Fitting an antibody to a charged helical face of Cas2

How do you grip a surface that bristles with charge? On this face of the CRISPR-associated endonuclease Cas2 from Gammaproteobacteria, a lysine and arginines sit beside tyrosines and glutamines, with acidic residues and a leucine nearby. Covering charged groups costs them their water, so a binder has to offer polar partners in return while fitting against the greasy parts.

The Cas2 target: MDKPLWLISYDVSHPKRLRRIYQYCSQNGWPLQKSVFVFALNKAEKAQACQELIDLLDSDEDKLLCIPFNPTAGSFHLMPPTDLVIAHDDPRLARFVQ

The starting antibody Fv, with its heavy and light variable domains: VH: EVQLQESGAELMKPGASVKISCKATGYTSTAYVIEWIKQRPGHSLEWIGEIFPALGSVYYNEKVKGKVTFTADASSNTAYMQLSSLTSEDSAVYYCARNNYNDDYWGQGTTLTVSS VL: DIELTQSPATLSVTPGDSVSLSCRASQSVKSFLHWYQQKSHESPRLLIKYANRLMSGIPSRFSGSGSGTDFTLSINSVETEDFGVYFCQQDNEYPDTFGGGTKLDIK

Computed backbone of the complex, before any changes:
Amino acid sequence: MDKPLWLISYDVSHPKRLRRIYQYCSQNGWPLQKSVFVFALNKAEKAQACQELIDLLDSDEDKLLCIPFNPTAGSFHLMPPTDLVIAHDDPRLARFVQ
Amino acid sequence: EVQLQESGAELMKPGASVKISCKATGYTSTAYVIEWIKQRPGHSLEWIGEIFPALGSVYYNEKVKGKVTFTADASSNTAYMQLSSLTSEDSAVYYCARNNYNDDYWGQGTTLTVSS
Amino acid sequence: DIELTQSPATLSVTPGDSVSLSCRASQSVKSFLHWYQQKSHESPRLLIKYANRLMSGIPSRFSGSGSGTDFTLSINSVETEDFGVYFCQQDNEYPDTFGGGTKLDIK
């Protein structure tokens, strides 16, 4: 059973918090572009990941978006990063593999 | 297993410059921060700063402003710290450390001696 | 800069004793406080990350607690291999800072 995909995007200006959230997302998800990641998470894993991300952020200064990621009809990625690396064995991500 | 190997001990004269290297072996991701830490005899650990190649950022402790420069070479998996205008106060052991969200690795330390 | 004050400076114990080491921050570091052990002629070793998260391979006799400004490293039933210096470090704000250390001597 494939886990649902989630697009997670953040807007963090504080340098220390930016580094920590980047490290978290890089370890637990796949980068699409600057500050935008894809995660494969079931319901329990999503709740845990969201809580961990909230704990890394400042509620007054930082922004975080988590939405379902279904890159089907109408989806596109213009000028993707040349060093983009996504898992090859998930067919839902095939259009992002270089 | 990830291991960090620093360059060997250095004996330098005041006013000179030195470049300390920190090479990682084993599998590592590009999401590691490389930190540099100074320990003078009889003193605690002092954070010098960090370089994070994945974000292209460098941060220095204000106390070392103008004395230290960090660089990194991804192809050789090696980070460098250059110290300039050496004085006896720069005599210390210098550690590099790599960390990610869950991981922490330290080099063996490089002893720098600056003698007048 | 955030100042970390460790106490006591030196602690002499007999193997089997339980001890607590204190680290106090000059302002809140939330949970971004970490504990290191440094033995003579060795690089520091991370014991506890994020105040209370025991690192893989570290004996369960080590534990951490606290948040904000007051933090404690506890060692239940000290062993002879535990002697050395213990440092706390904060990385909540730049620059990262370390405490002055607590020397644990095995009597």

Numbering runs sequentially along each chain and follows no antibody scheme. Every structure and change in binding described here is a computational prediction, not a laboratory observation.

At the start, heavy Glu50 pairs with target Arg19, and light Asp96 with target Lys16. Heavy Phe52 rests against target Arg19, Tyr22 and Gln23, while light Phe32 covers target Arg20 and Leu56.

Step 1 is light p.Ser31Ile, in CDR-L1, and it comes out ahead in the prediction. The serine has no lasting contact with Cas2, whereas isoleucine leans against target Asp55. The larger side chain probably helps by covering a little more surface. This becomes the best design so far.

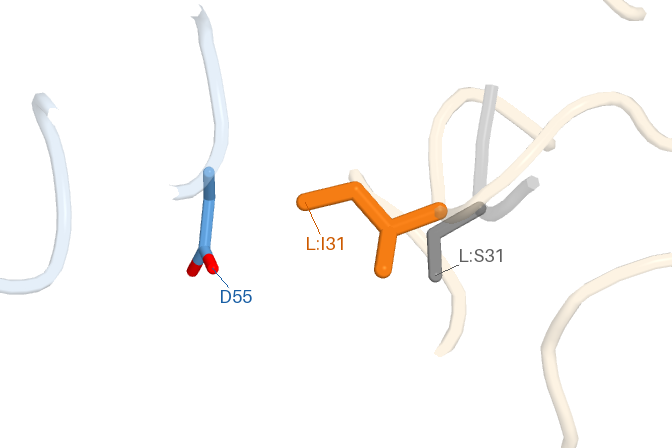
Light p.Ser31Ile beside target Asp55, with the old side chain in gray, the new one in orange and the target in blue. Only one of the repeated predictions is pictured each time, with dashes for its possible hydrogen bonds; a bond that most other predictions lack is treated as absent in the text.

Step 2, light p.Asn92Asp in CDR-L3, finishes about level with the best design so far and is not kept. The asparagine only grazes target Lys16 and Arg20, while aspartate forms a salt bridge with Arg20. The new attraction may do little more than repay the cost of shedding water.

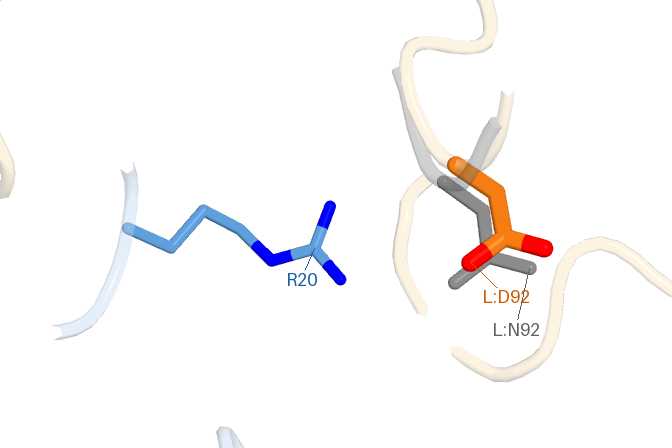
Light p.Asn92Asp beside target Arg20.

In step 3, heavy p.Glu50Asp in CDR-H2 comes out behind in the prediction. Either acid pairs with target Arg19. With the shorter one, however, that arginine gains a hydrogen bond to light Tyr94 and loses its salt bridge to light Asp91. Glutamate's reach seems to matter to the surrounding network, and it stays.

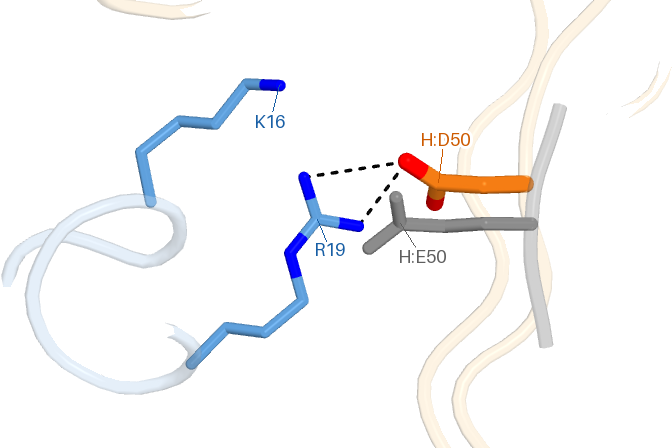
Heavy p.Glu50Asp with target Lys16 and Arg19.

Step 4 makes light p.Asp91Phe in CDR-L3, and the prediction puts it far behind. The aspartate lies against target Lys16, pairs with Arg19 and has a backbone hydrogen bond to Arg20. With phenylalanine, the antibody cannot be placed reliably on Cas2. Trading an acid for a bulky ring amid positive charges is a plausible cause.

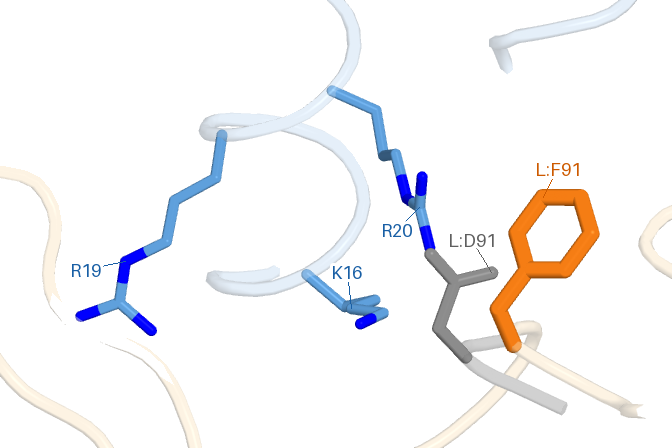
Light p.Asp91Phe with target Lys16, Arg19 and Arg20.

Step 5, light p.Phe32Gln in CDR-L1, falls far behind in the prediction. The original ring sits against target Arg20 and Leu56, and the mutant yields no trustworthy complex. A flat hydrophobic face suits both arginine and leucine, and flexible, polar glutamine is probably a poor substitute.

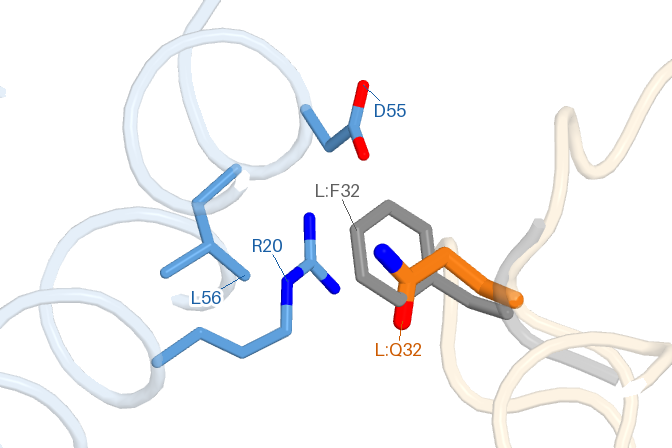
Light p.Phe32Gln, overlaid on the earlier design's pose, with target Arg20, Asp55 and Leu56.

Step 6 combines heavy p.Glu50Asp and p.Phe52Trp in CDR-H2, and the pair trails far behind in the prediction. Both original residues engage target Arg19, and the phenylalanine also meets target Tyr22 and Gln23. The new contacts are too uncertain to read. Since the shorter acid alone costs less, the larger ring likely adds to the damage.

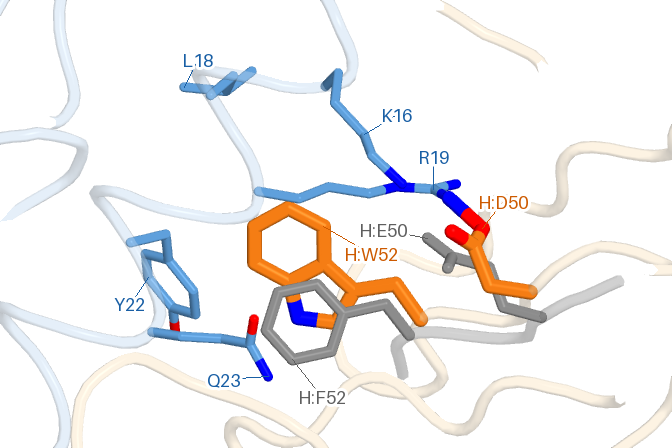
Heavy p.Phe52Trp and p.Glu50Asp with target Lys16, Leu18, Arg19, Tyr22 and Gln23.

Step 7 brings together heavy p.Val33Tyr in CDR-H1, heavy p.Phe52Tyr and light p.Glu93Gly in CDR-L3. The predicted result is far behind. Beforehand, heavy Val33 and Phe52 both press on target Arg19, and light Glu93 just brushes target Lys16. No dependable arrangement emerges afterward. The tyrosines may crowd the arginine, but no single mutation can be blamed.

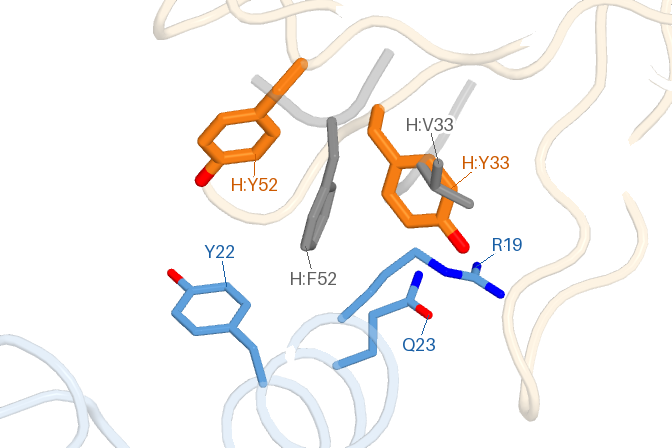
Heavy p.Phe52Tyr and p.Val33Tyr, overlaid on the earlier design's pose, with target Arg19, Tyr22 and Gln23.

In step 8, heavy p.Ala54Arg in CDR-H2 joins heavy p.Asn99Arg and p.Asn100Ile in CDR-H3, and the set comes out behind in the prediction. Heavy Arg54 keeps alanine's contact with target Tyr22 and adds a hydrogen bond. Heavy Arg99 retains the backbone hydrogen bond to target Gln23, and heavy Ile100 settles against target Gln27, which asparagine hardly reached. These contacts do not explain the loss, though extra positive charge near a basic surface might.

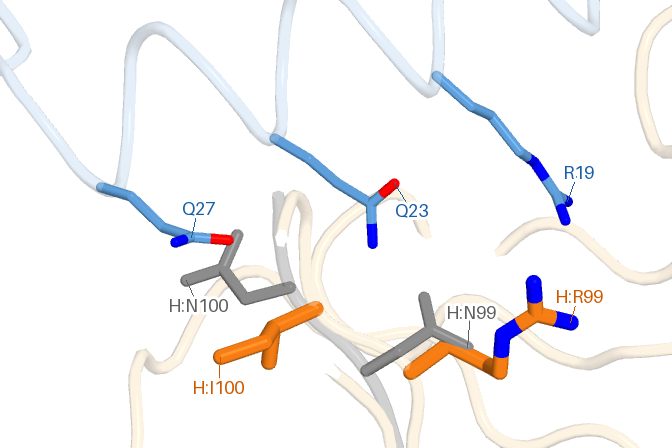
Heavy p.Asn99Arg and p.Asn100Ile with target Arg19, Gln23 and Gln27.

Step 9 makes heavy p.Glu50Tyr and p.Tyr59Met in CDR-H2 and heavy p.Tyr101Phe in CDR-H3, landing far behind in the prediction. The old residues supply, respectively, the salt bridge to target Arg19, contact with Pro15, and packing against Tyr24 and Leu56 with a backbone hydrogen bond to Gln27. The variant has no credible docked structure. The missing acid is a reasonable suspect, although its effect is not isolated.

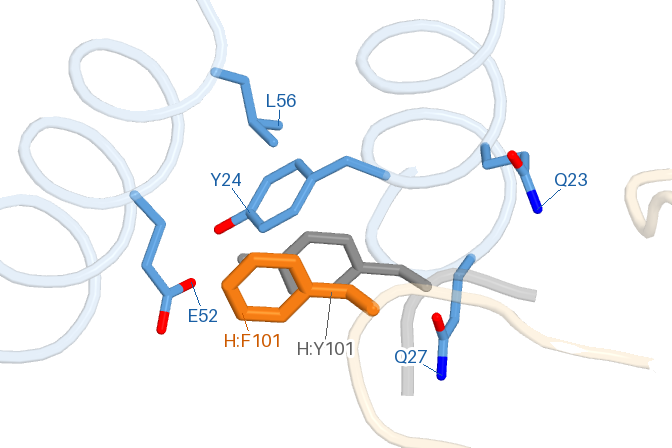
Heavy p.Tyr101Phe with target Gln23, Tyr24, Gln27, Glu52 and Leu56.

Step 10 is light p.Tyr94Arg in CDR-L3, which the prediction places behind. Tyrosine lies along target Lys16, whereas arginine brings its positive charge close to target Lys16 and Arg19. The salt bridge from light Asp91 to target Arg19 also disappears. Repulsion probably outweighs the contacts gained elsewhere, and the step 1 design remains the best so far.

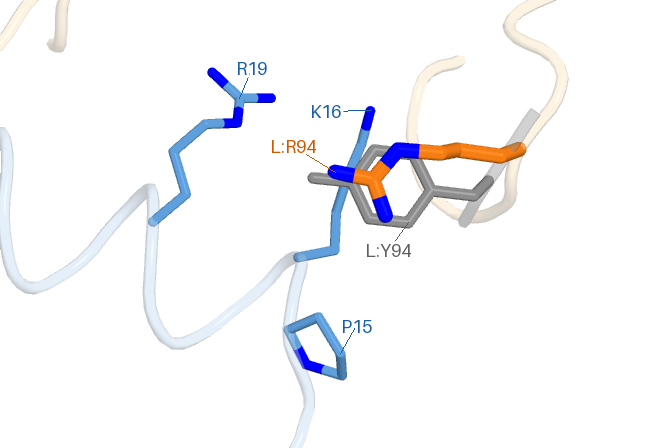
Light p.Tyr94Arg with target Pro15, Lys16 and Arg19.

With heavy p.Leu55Val in CDR-H2, light p.Ile31Arg and light p.Asn92Glu, step 11 comes out far behind in the prediction. Heavy Leu55 originally touches target Tyr22, light Ile31 meets target Asp55, and light Asn92 skims target Lys16 and Arg20. On paper the new charges complement their neighbors, yet the complex cannot be modelled with confidence, and the cause stays open.

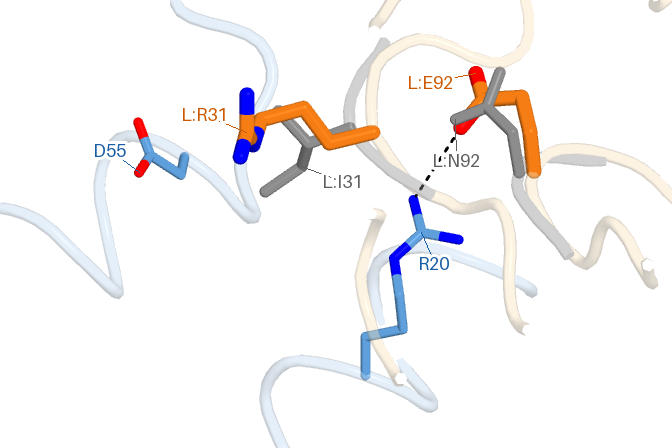
Light p.Asn92Glu and p.Ile31Arg with target Arg20 and Asp55.

Step 12 pairs heavy p.Asn99Lys with light p.Glu93Asp and moves ahead in the prediction. Lysine preserves the backbone hydrogen bond to target Gln23, as arginine did. Light Asp93 hydrogen-bonds to target His14, where glutamate had only a glancing contact with target Lys16. Nearby in the heavy chain's CDR-H3, Tyr101 gains a hydrogen bond to target Glu52, while it and heavy Asn102 loosen their hold on target Gln27. Either mutation could be responsible, and both are carried forward.

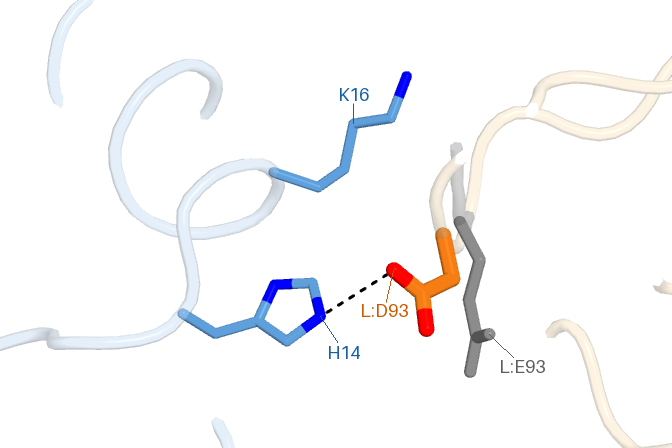
Light p.Glu93Asp with target His14 and Lys16.

Step 13 tries heavy p.Val33Ala, heavy p.Asn102Tyr in CDR-H3 and light p.Asn92Asp, and the prediction is essentially unchanged. Alanine still touches target Arg19, and light position 92 remains peripheral. Where asparagine scarcely met target Gln27, heavy Tyr102 lies against target Gln27 and Glu52 and hydrogen-bonds to Asn28 and Glu52. However, target Glu52 loses its bonds to heavy Tyr101 and light Arg53, and target Gln23 its backbone hydrogen bond with heavy Ala31. Gains and losses may cancel, and the set is dropped.

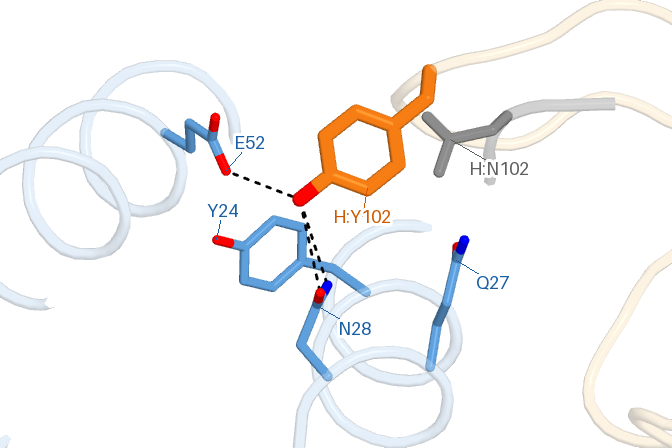
Heavy p.Asn102Tyr with target Tyr24, Gln27, Asn28 and Glu52.

Step 14 combines heavy p.Tyr32Ser in CDR-H1 with heavy p.Asn102Tyr and light p.Asn92Asp. This set comes out ahead in the prediction and becomes the best design so far. Heavy Tyr102 now rests on target Gln27 and Asn28, hydrogen-bonding to the latter, and target Glu52 keeps its partners. Heavy position 32 and light position 92 make only faint contact before and after. Packing also appears between heavy Ala31 and target Gln23, heavy Asn100 and target Gln27, and heavy Tyr101 and target Arg20. The difference from step 13 could come from the small serine letting the loops settle, from keeping heavy Val33, or from both.

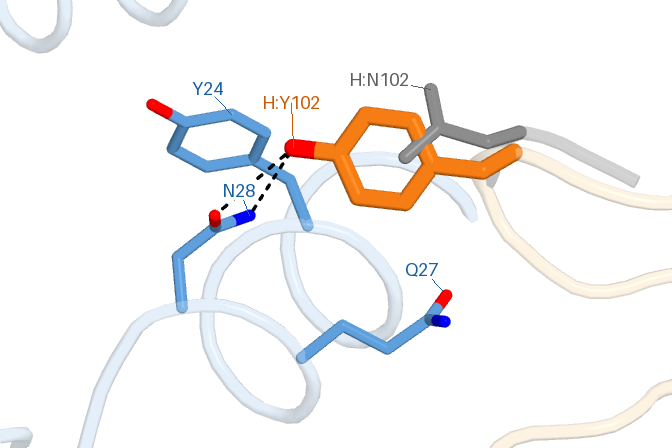
Heavy p.Asn102Tyr with target Tyr24, Gln27 and Asn28.

Step 15 introduces heavy p.Tyr59Met, light p.Phe32Trp and light p.Asp91Trp, which together fall behind in the prediction. Methionine gives up tyrosine's contact with target Pro15, while light Trp32 covers target Arg20 and Leu56 as phenylalanine did. Light Trp91 spreads across target Lys16, Arg19 and Arg20 and keeps the backbone hydrogen bond, but loses the salt bridge that aspartate now makes with Arg20. Heavy Glu35 gains one with target Arg19. A large ring can evidently fit here, but the gains appear not to repay the losses.

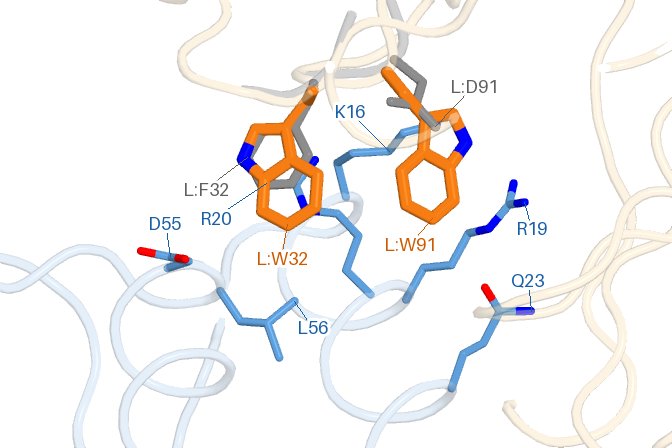
Light p.Asp91Trp and p.Phe32Trp with target Lys16, Arg19, Arg20, Gln23, Asp55 and Leu56.

The best design overall is that of step 14, far ahead of the start in the prediction and with a confidently modelled interface. It carries heavy p.Tyr32Ser, p.Asn99Lys and p.Asn102Tyr, and light p.Ser31Ile, p.Asn92Asp and p.Glu93Asp.

Its sequence: VH: EVQLQESGAELMKPGASVKISCKATGYTSTASVIEWIKQRPGHSLEWIGEIFPALGSVYYNEKVKGKVTFTADASSNTAYMQLSSLTSEDSAVYYCARKNYYDDYWGQGTTLTVSS VL: DIELTQSPATLSVTPGDSVSLSCRASQSVKIFLHWYQQKSHESPRLLIKYANRLMSGIPSRFSGSGSGTDFTLSINSVETEDFGVYFCQQDDDYPDTFGGGTKLDIK

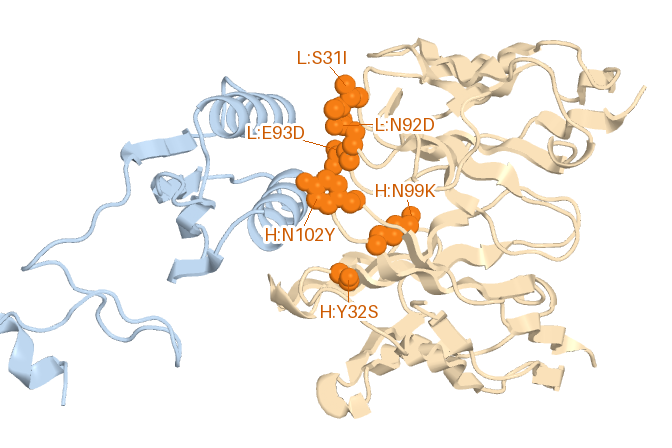
The whole final complex, with Cas2 in pale blue, the antibody in pale orange and side chains that differ from the start as orange spheres.

So what does this target want? Around its basic residues, the predictions favor well-placed acids: heavy Glu50 for target Arg19, light Asp91 for target Arg19 or Arg20, and light Asp96 for target Lys16, with light Asp93 reaching target His14. They favor hydrophobic and aromatic surfaces alongside, with heavy Val33 and Phe52 on target Arg19, light Phe32 on target Arg20 and Leu56, and heavy Tyr59 and light Tyr94 around target Pro15.

Further along the site, they favor heavy Tyr101 against target Tyr24, Glu52 and Leu56, and backbone hydrogen bonds to target Gln23. Heavy Tyr102 suits target Gln27 and Asn28, though its benefit is seen only in one combination. Isoleucine is preferred to serine at light position 31, even though its contact is not a steady part of the final interface.

The predictions argue against shortening heavy Glu50, swapping light Asp91 for a ring, replacing light Phe32 with polar glutamine, or placing a positive charge at light position 94. Larger rings at heavy position 52 also fare badly, though they are tried only alongside other mutations. Above all, they favor new contacts that leave the existing charge pairs intact.